Side-chain changes in a minibinder against a Mu transposase domain-containing protein

The target is a Mu transposase domain-containing protein from Bifidobacterium jacchi.

Target sequence: MMIPLPVVPYETGERIGPRKVASDCHVVYRRNRYSAPHRLVGCMVELRETSDALEIWHGGERVAVHRLFDAGQSNRSSTRDADLPDKARWREWDEGRVRS

Starting binder sequence: MDEFKEILKSEGFSEEEADYMADIAYFVPQRYSSERKAVAAIEDYKGYFSEEDLERYLRLFLDYFRRNGYFN

The two are predicted to dock like this:
Amino acid sequence: MMIPLPVVPYETGERIGPRKVASDCHVVYRRNRYSAPHRLVGCMVELRETSDALEIWHGGERVAVHRLFDAGQSNRSSTRDADLPDKARWREWDEGRVRS
Amino acid sequence: MDEFKEILKSEGFSEEEADYMADIAYFVPQRYSSERKAVAAIEDYKGYFSEEDLERYLRLFLDYFRRNGYFN
Repeated sequence: MMIPLPVVPYETGERIGPRKVASDCHVVYRRNRYSAPHRLVGCMVELRETSDALEIWHGGERVAVHRLFDAGQSNRSSTRDADLPDKARWREWDEGRVRS
Repeated sequence: MDEFKEILKSEGFSEEEADYMADIAYFVPQRYSSERKAVAAIEDYKGYFSEEDLERYLRLFLDYFRRNGYFN
């Protein structure tokens, strides 16, 4: 049995205009930053706000999903390790911690 | 940045343009302390904004942020 689609899907999530992926591998939205894959630096990506998530799309594919910061928050960064260049992944090996 | 966004709108930028331009202006001075580097970072948006719009934006940006003690 498939889970039925909701009667009101989140298709009404706000589509946001294109954003440029800055050299720090992030886009800016509502005074906060959200990472995108580093190969997309300099490219325009599409942002889409759903319930409490921010989706980043490029070429018709979803390349990242982030939890959206609260409306009152600013100057925060949501960074996914996989989005950063390889040298950012050479941080200290497992000391029993998972880097956020 | 609400104030800067309203300045942009009063100069004829659309709500969407002003919103994005204000977000850019929020982060550029945090990343670049040099005025020259900040200008270069904004000019990198040439493919998205027209050259004329970027020139207007840069003038408003520099006027606002110099008044507020940025870039020396």

All structures and binding effects described here are computed, not measured.

1. The starting binder, the first baseline, receives tyrosine in place of Met1, which rests against target Arg31, and glutamine in place of Asp2, which grazes it. So changed, it is predicted to bind less strongly. No reliable pose emerges, leaving the cause open.

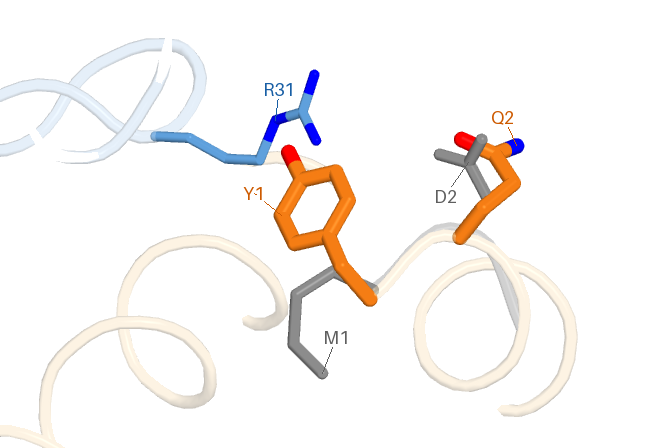
Tyr1 and Gln2 with target Arg31; in close-ups, old side chains are gray, new ones orange and target residues blue. Throughout, dashed lines are the polar contacts of just the one model drawn; only those that persist from model to model count as bonds in the text.

2. Tyrosine in place of Phe27, which lies against target Val28, Arg31, Asn32 and Arg33, accompanies phenylalanine in place of Tyr48, which contacts target Pro18 and Met44. The prediction classes this mutant as strongly affinity-reducing. Its pose is uncertain, and either the added or the removed hydroxyl could be responsible.

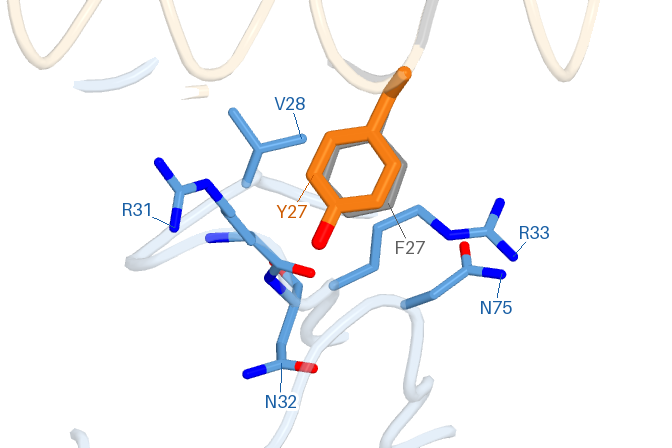
Tyrosine in place of Phe27, laid onto the baseline pose, with target Val28 and Arg31 to Arg33.

3. This mutant has serine in place of Asp2, at the fringe of target Arg31, and glutamate in place of Asp23, which hydrogen-bonds to the target backbone at Arg30 and Arg31. All told, it is predicted to bind far more weakly. It cannot be placed reliably; glutamate may be too long to preserve those bonds.

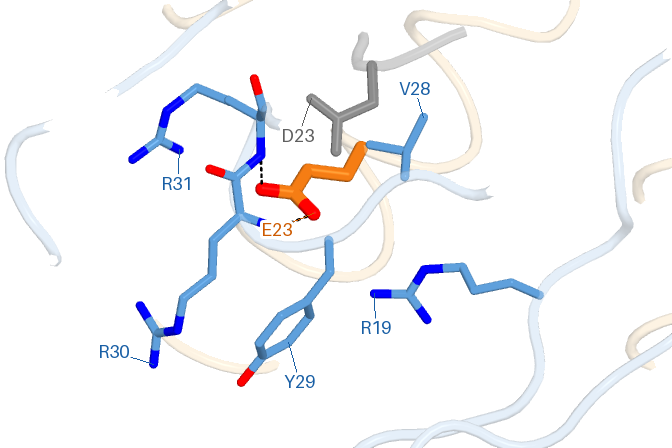
Glutamate in place of Asp23, with target Val28 to Arg31.

4. Asparagine in place of Tyr20 comes with arginine in place of Ile24, both in helix 2. Tyr20 contacts target Arg19 and Val28 and bonds to the target's Lys20 backbone, while Ile24 skims the same valine. Predictions suggest the pair greatly impairs binding. No dependable pose results, perhaps because arginine suits this basic surface poorly.

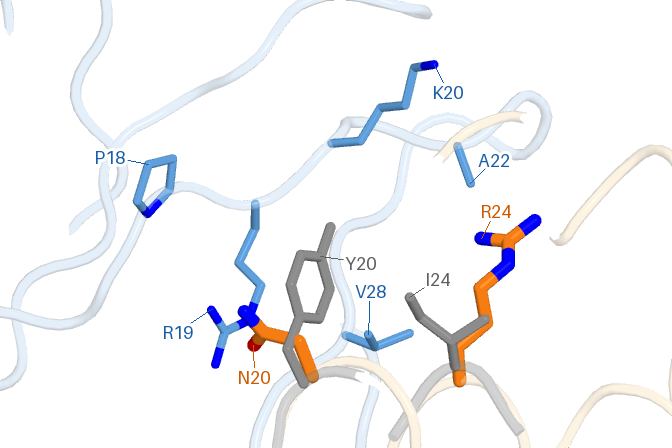
Asn20 and Arg24, laid onto the baseline pose, with target Arg19, Lys20 and Val28.

5. Helix 2 takes leucine in place of Phe27, which covers target Val28 and Arg31 to Arg33, and glutamate in place of Gln30, which brushes target Asn75. With these changes the binder is predicted to bind much more strongly, and it becomes the baseline. The pose shifts: Leu27 keeps the old partners and adds a backbone hydrogen bond to target Arg33, and both new residues meet target Asn75. Binder Asp44 gains bonds to target Ser23, and binder Lys46 to target Lys20. The smaller leucine may allow better seating, though glutamate's share cannot be separated.

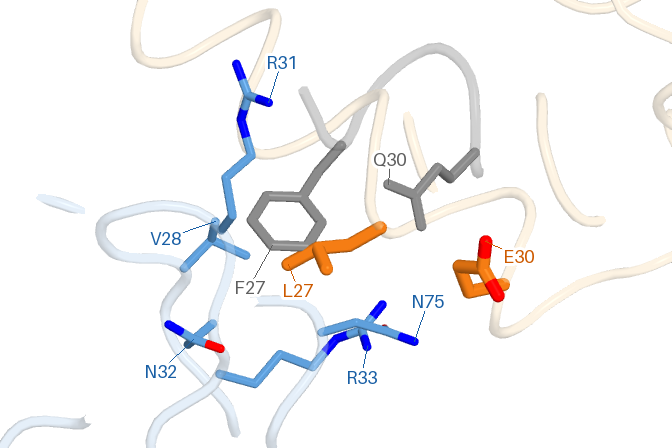
Leu27 and Glu30 with target Val28, Arg31 to Arg33 and Asn75.

6. Helix 3 takes glutamine in place of Arg36, which has no steady partner, and arginine in place of Asp44, which hydrogen-bonds to target Lys20 and Ser23. The computed classification is strongly affinity-reducing. The pose is unresolved; arginine plausibly cannot accept the hydrogen bonds that aspartate takes from the serine.

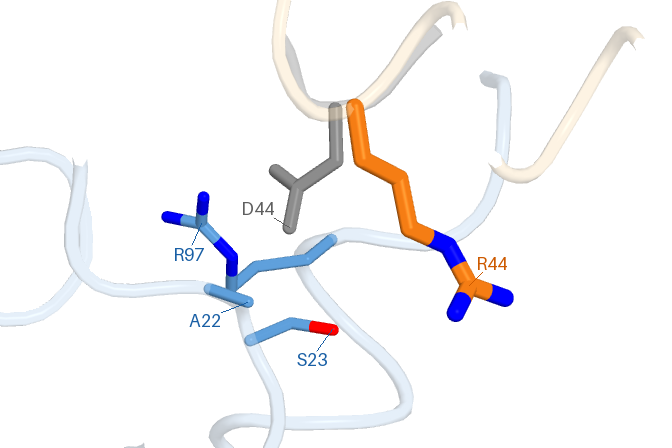
Arginine in place of Asp44, with target Ala22, Ser23 and Arg97.

7. The changes are glutamine in place of Met1, now without steady contact, glutamine in place of Leu27, set among target Val28 and Arg31 to Arg33, and threonine in place of Glu30, against target Asn75. Overall, the mutant is expected to bind far more weakly. It docks differently, with Gln27 bonding to the target backbone at Lys20 and His26, and Thr30 disengaged. Losing leucine's nonpolar anchor is a likely cause.

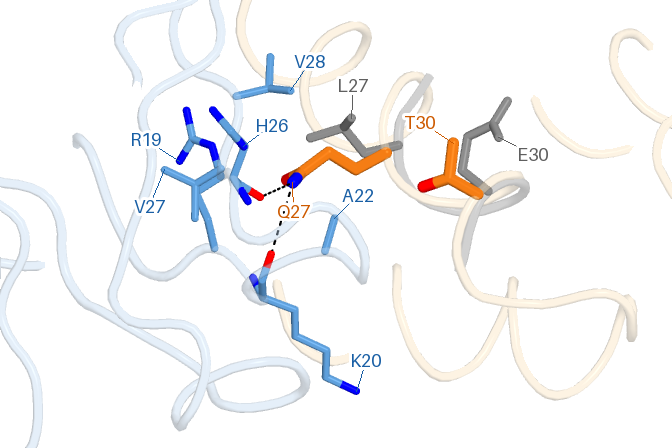
Gln27 and Thr30, with the old binder laid onto the new pose, beside target Lys20 and His26 to Val28.

8. Tryptophan in place of Tyr26, which leans against target Arg31, joins glutamate in place of Asp44, the partner of target Lys20 and Ser23. In the model, these changes severely impair binding. Both new residues keep the old interactions, so the contacts do not explain the loss.

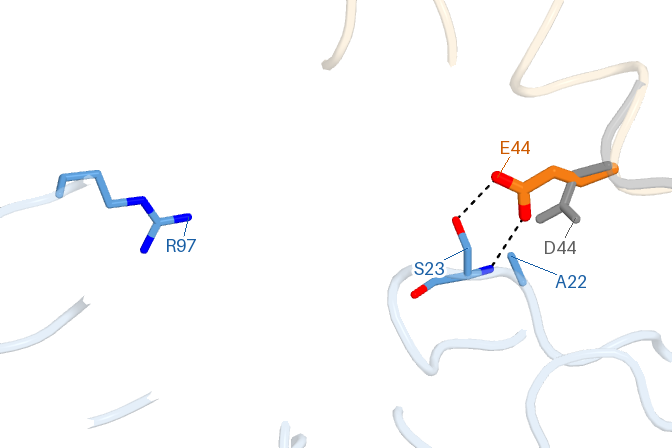
Glutamate in place of Asp44, with target Ala22, Ser23 and Arg97.

9. Alanine in place of Pro29 and arginine in place of Ala40, both without steady contacts, accompany aspartate in place of Tyr48, a loop residue touching target Pro18, Lys20 and Met44. So changed, the binder is predicted to bind about as strongly, and the baseline stands. Asp48 only grazes target Met44, but binder Tyr45 gains a hydrogen bond to target Asp24, which may compensate.

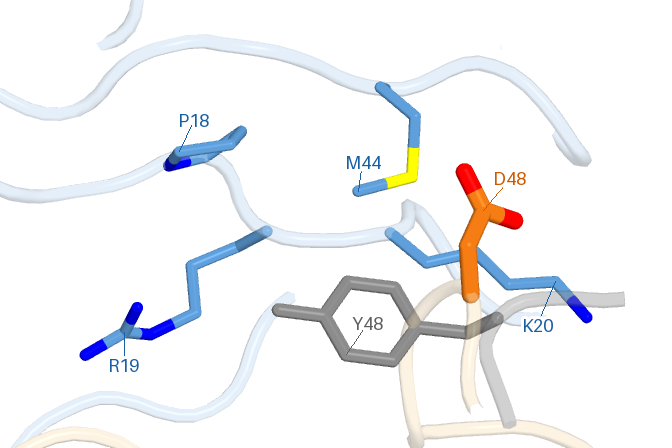
Aspartate in place of Tyr48, with target Pro18, Lys20 and Met44.

10. This mutant carries glutamate in place of Arg36, which lacks a steady partner, and glutamate in place of Asp44, bonded to target Lys20 and Ser23. It is classed as strongly affinity-reducing in the prediction. No trustworthy pose is found. Glu44 recurs from mutant 8, suggesting that length matters here as well as charge.

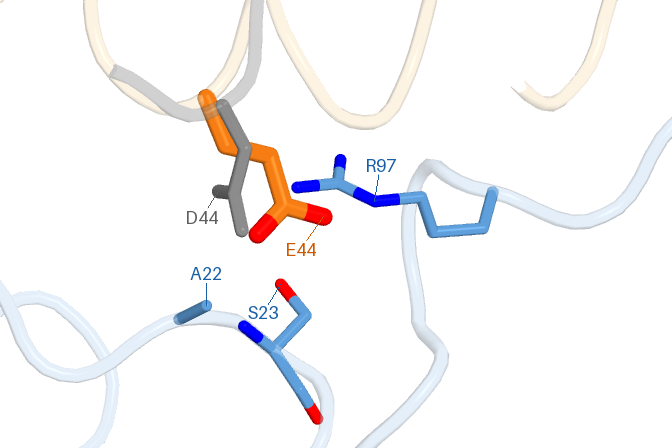
Glutamate in place of Asp44, laid onto the baseline pose, with target Ala22 and Ser23.

11. Serine in place of Asp2, now salt-bridged to target Arg31, is paired with glutamine in place of Tyr48, which bonds to the target's Pro18 backbone and contacts its Lys20 and Met44. On balance, the mutant is predicted to bind more strongly, and it becomes the baseline. Ser2 gives up the bridge, while Gln48 bonds to the backbone of both target Pro18 and Lys20. Its amide, able to donate and accept, may suit this exposed backbone better than a ring.

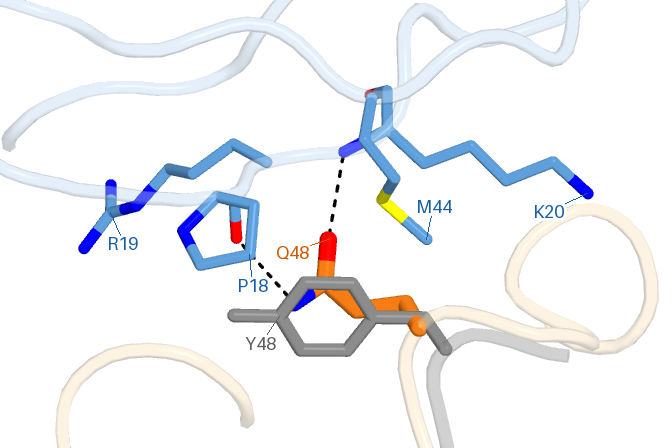
Glutamine in place of Tyr48, with target Pro18, Lys20 and Met44.

12. Glutamine in place of Tyr26, which rests against target Arg31, comes with glutamate in place of Val28 and aspartate in place of Arg36, which skim target Arg33 and Arg99 respectively. The set is expected to impair binding greatly. The pose is indeterminate; losing the ring against the arginine is one possible reason.

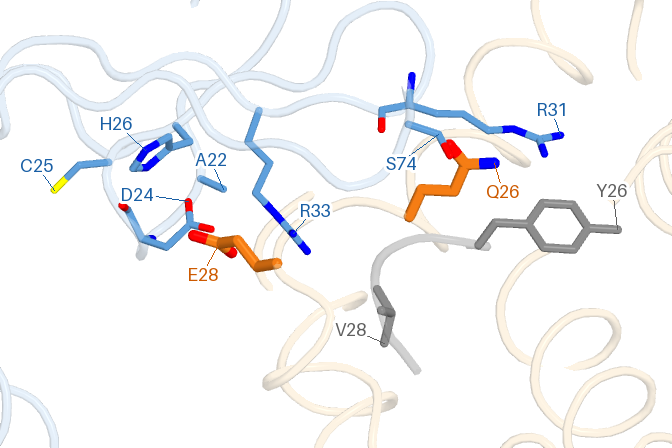
Gln26 and Glu28, laid onto the baseline pose, with target Asp24, Arg31 and Arg33.

13. The binder receives glutamine in place of Met1, which has no lasting contact, and tyrosine in place of Leu27, nestled among target Val28, Arg31, Arg33 and Asn75. With these changes, it is predicted to bind much less strongly. As in mutant 2, a design bearing Tyr27 cannot be placed reliably, so the site may be too tight for tyrosine.

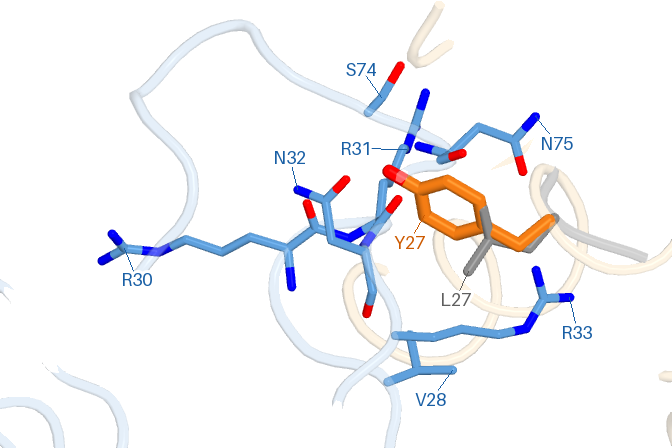
Tyrosine in place of Leu27, laid onto the baseline pose, with target Val28, Arg31, Arg33 and Asn75.

14. Phenylalanine in place of binder Arg31, salt-bridged to target Asp24, accompanies aspartate in place of Gln48, bonded to target Pro18 and Lys20. The modelled classification is strongly affinity-reducing. The pose shifts, Phe31 keeps only the contact with target Arg33, and Asp48 loses both bonds. Since aspartate was tolerated in mutant 9, albeit replacing tyrosine, the lost bridge probably contributes.

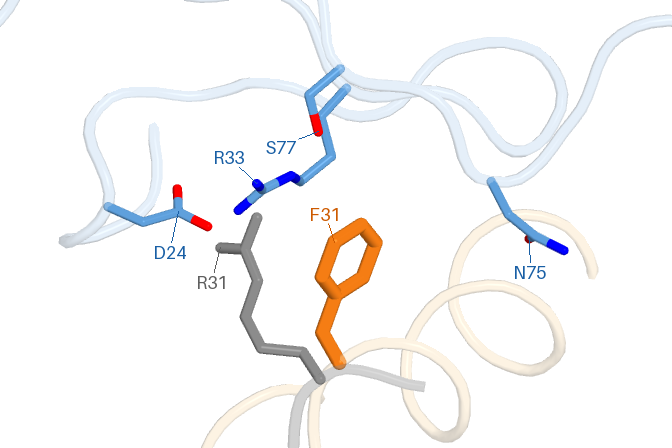
Phenylalanine in place of binder Arg31, with target Asp24 and Arg33.

15. This mutant has tyrosine in place of Ala22, which brushes target Arg31, serine in place of Asp23, salt-bridged to that arginine, and leucine in place of Gln48, bonded to target Pro18 and Lys20. All told, it is predicted to bind far more weakly. Its pose is unsettled, plausibly because serine lacks the charge and leucine's side chain cannot hydrogen-bond.

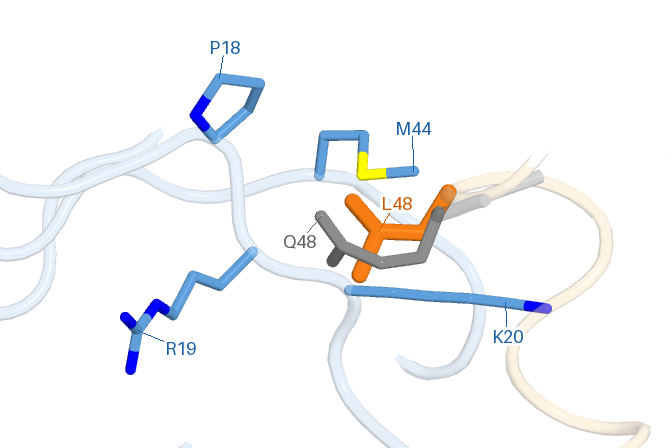
Leucine in place of Gln48, laid onto the baseline pose, with target Pro18 and Lys20.

16. Aspartate in place of Tyr20, which lies along target Arg19, joins tryptophan in place of Gly47, a loop residue just reaching target Met44. Computation suggests that this sharply impairs binding. No credible pose appears. Position 20 may need a ring, or the loop may need glycine's flexibility.

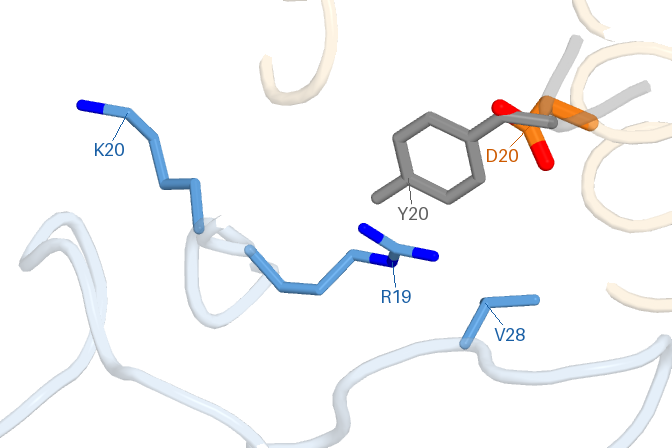
Aspartate in place of Tyr20, with target Arg19, Lys20 and Val28.

17. Histidine in place of Tyr20, the partner of target Arg19, comes with glutamate in place of Lys5 and alanine in place of Pro29, neither in steady contact. So changed, the binder is predicted to bind more strongly, and it becomes the baseline. His20 stays against target Arg19 and adds a hydrogen bond to it, while binder Glu30 gains one to target Asn75. A ring that also accepts a bond may suit arginine, although the other changes could help.

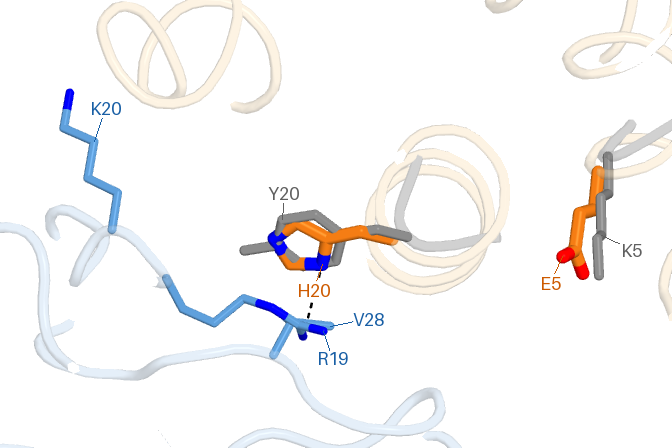
His20 and Glu5, with target Arg19, Lys20 and Val28.

18. Tryptophan in place of Tyr26, against target Arg31, is combined with methionine in place of Tyr32, which grazes target Asp94. The prediction classes this mutant as affinity-reducing. Trp26 keeps its contact and Met32 skims target Asp94 and Arg97, but binder Leu27 loses its bond to target Arg33, and binder Arg31 its bridge to target Asp24. Those losses may account for the decline.

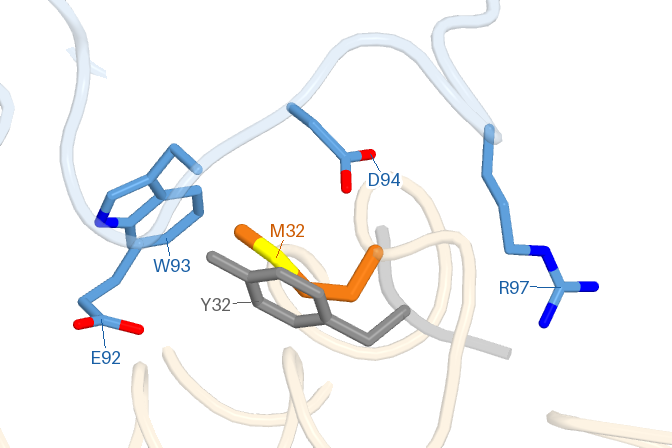
Methionine in place of Tyr32, with target Trp93, Asp94 and Arg97.

The best design is mutant 17, which also carries the changes of mutants 5 and 11. It is predicted to bind far more strongly than the starting binder, with a confidently modelled interface.

Final binder sequence: MSEFEEILKSEGFSEEEADHMADIAYLVAERYSSERKAVAAIEDYKGQFSEEDLERYLRLFLDYFRRNGYFN

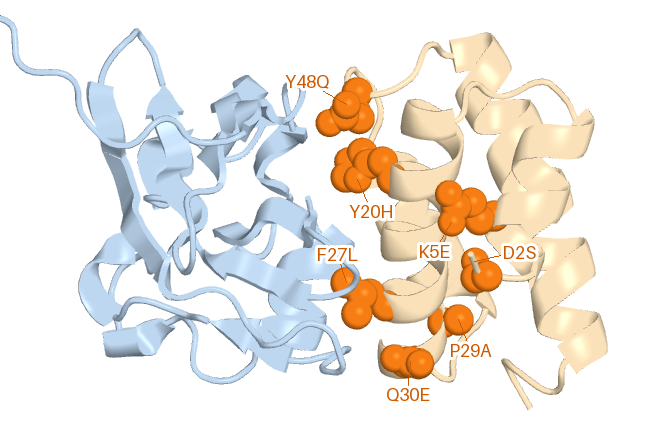
The final complex, with the target pale blue, the binder pale orange and side chains that differ from the start as orange spheres.

Because every mutant combines changes, the preferences of single positions remain inferences. Along binder helix 2, the predictions favor a compact nonpolar leucine at 27, among target Val28, Arg31 to Arg33 and Asn75, with Ile24 also against the valine. Around it they favor a hydrogen-bonding ring, His20, at target Arg19; a short acid, Asp23, and an aromatic, Tyr26, at target Arg31; Glu30 at target Asn75; and a positive charge, binder Arg31, at target Asp24. In helix 3 and the following loop, they favor Asp44 at target Ser23, with Gln48 and the backbone of binder residues 44 and 46 bonding to the target's Pro18 to Lys20 stretch.

The predictions argue against tyrosine or glutamine at binder position 27, asparagine or aspartate at 20, arginine at 24, tryptophan or glutamine at 26, and phenylalanine or leucine at 48. They also disfavor removing the charge at 31 or replacing Asp23 or Asp44, even with glutamate.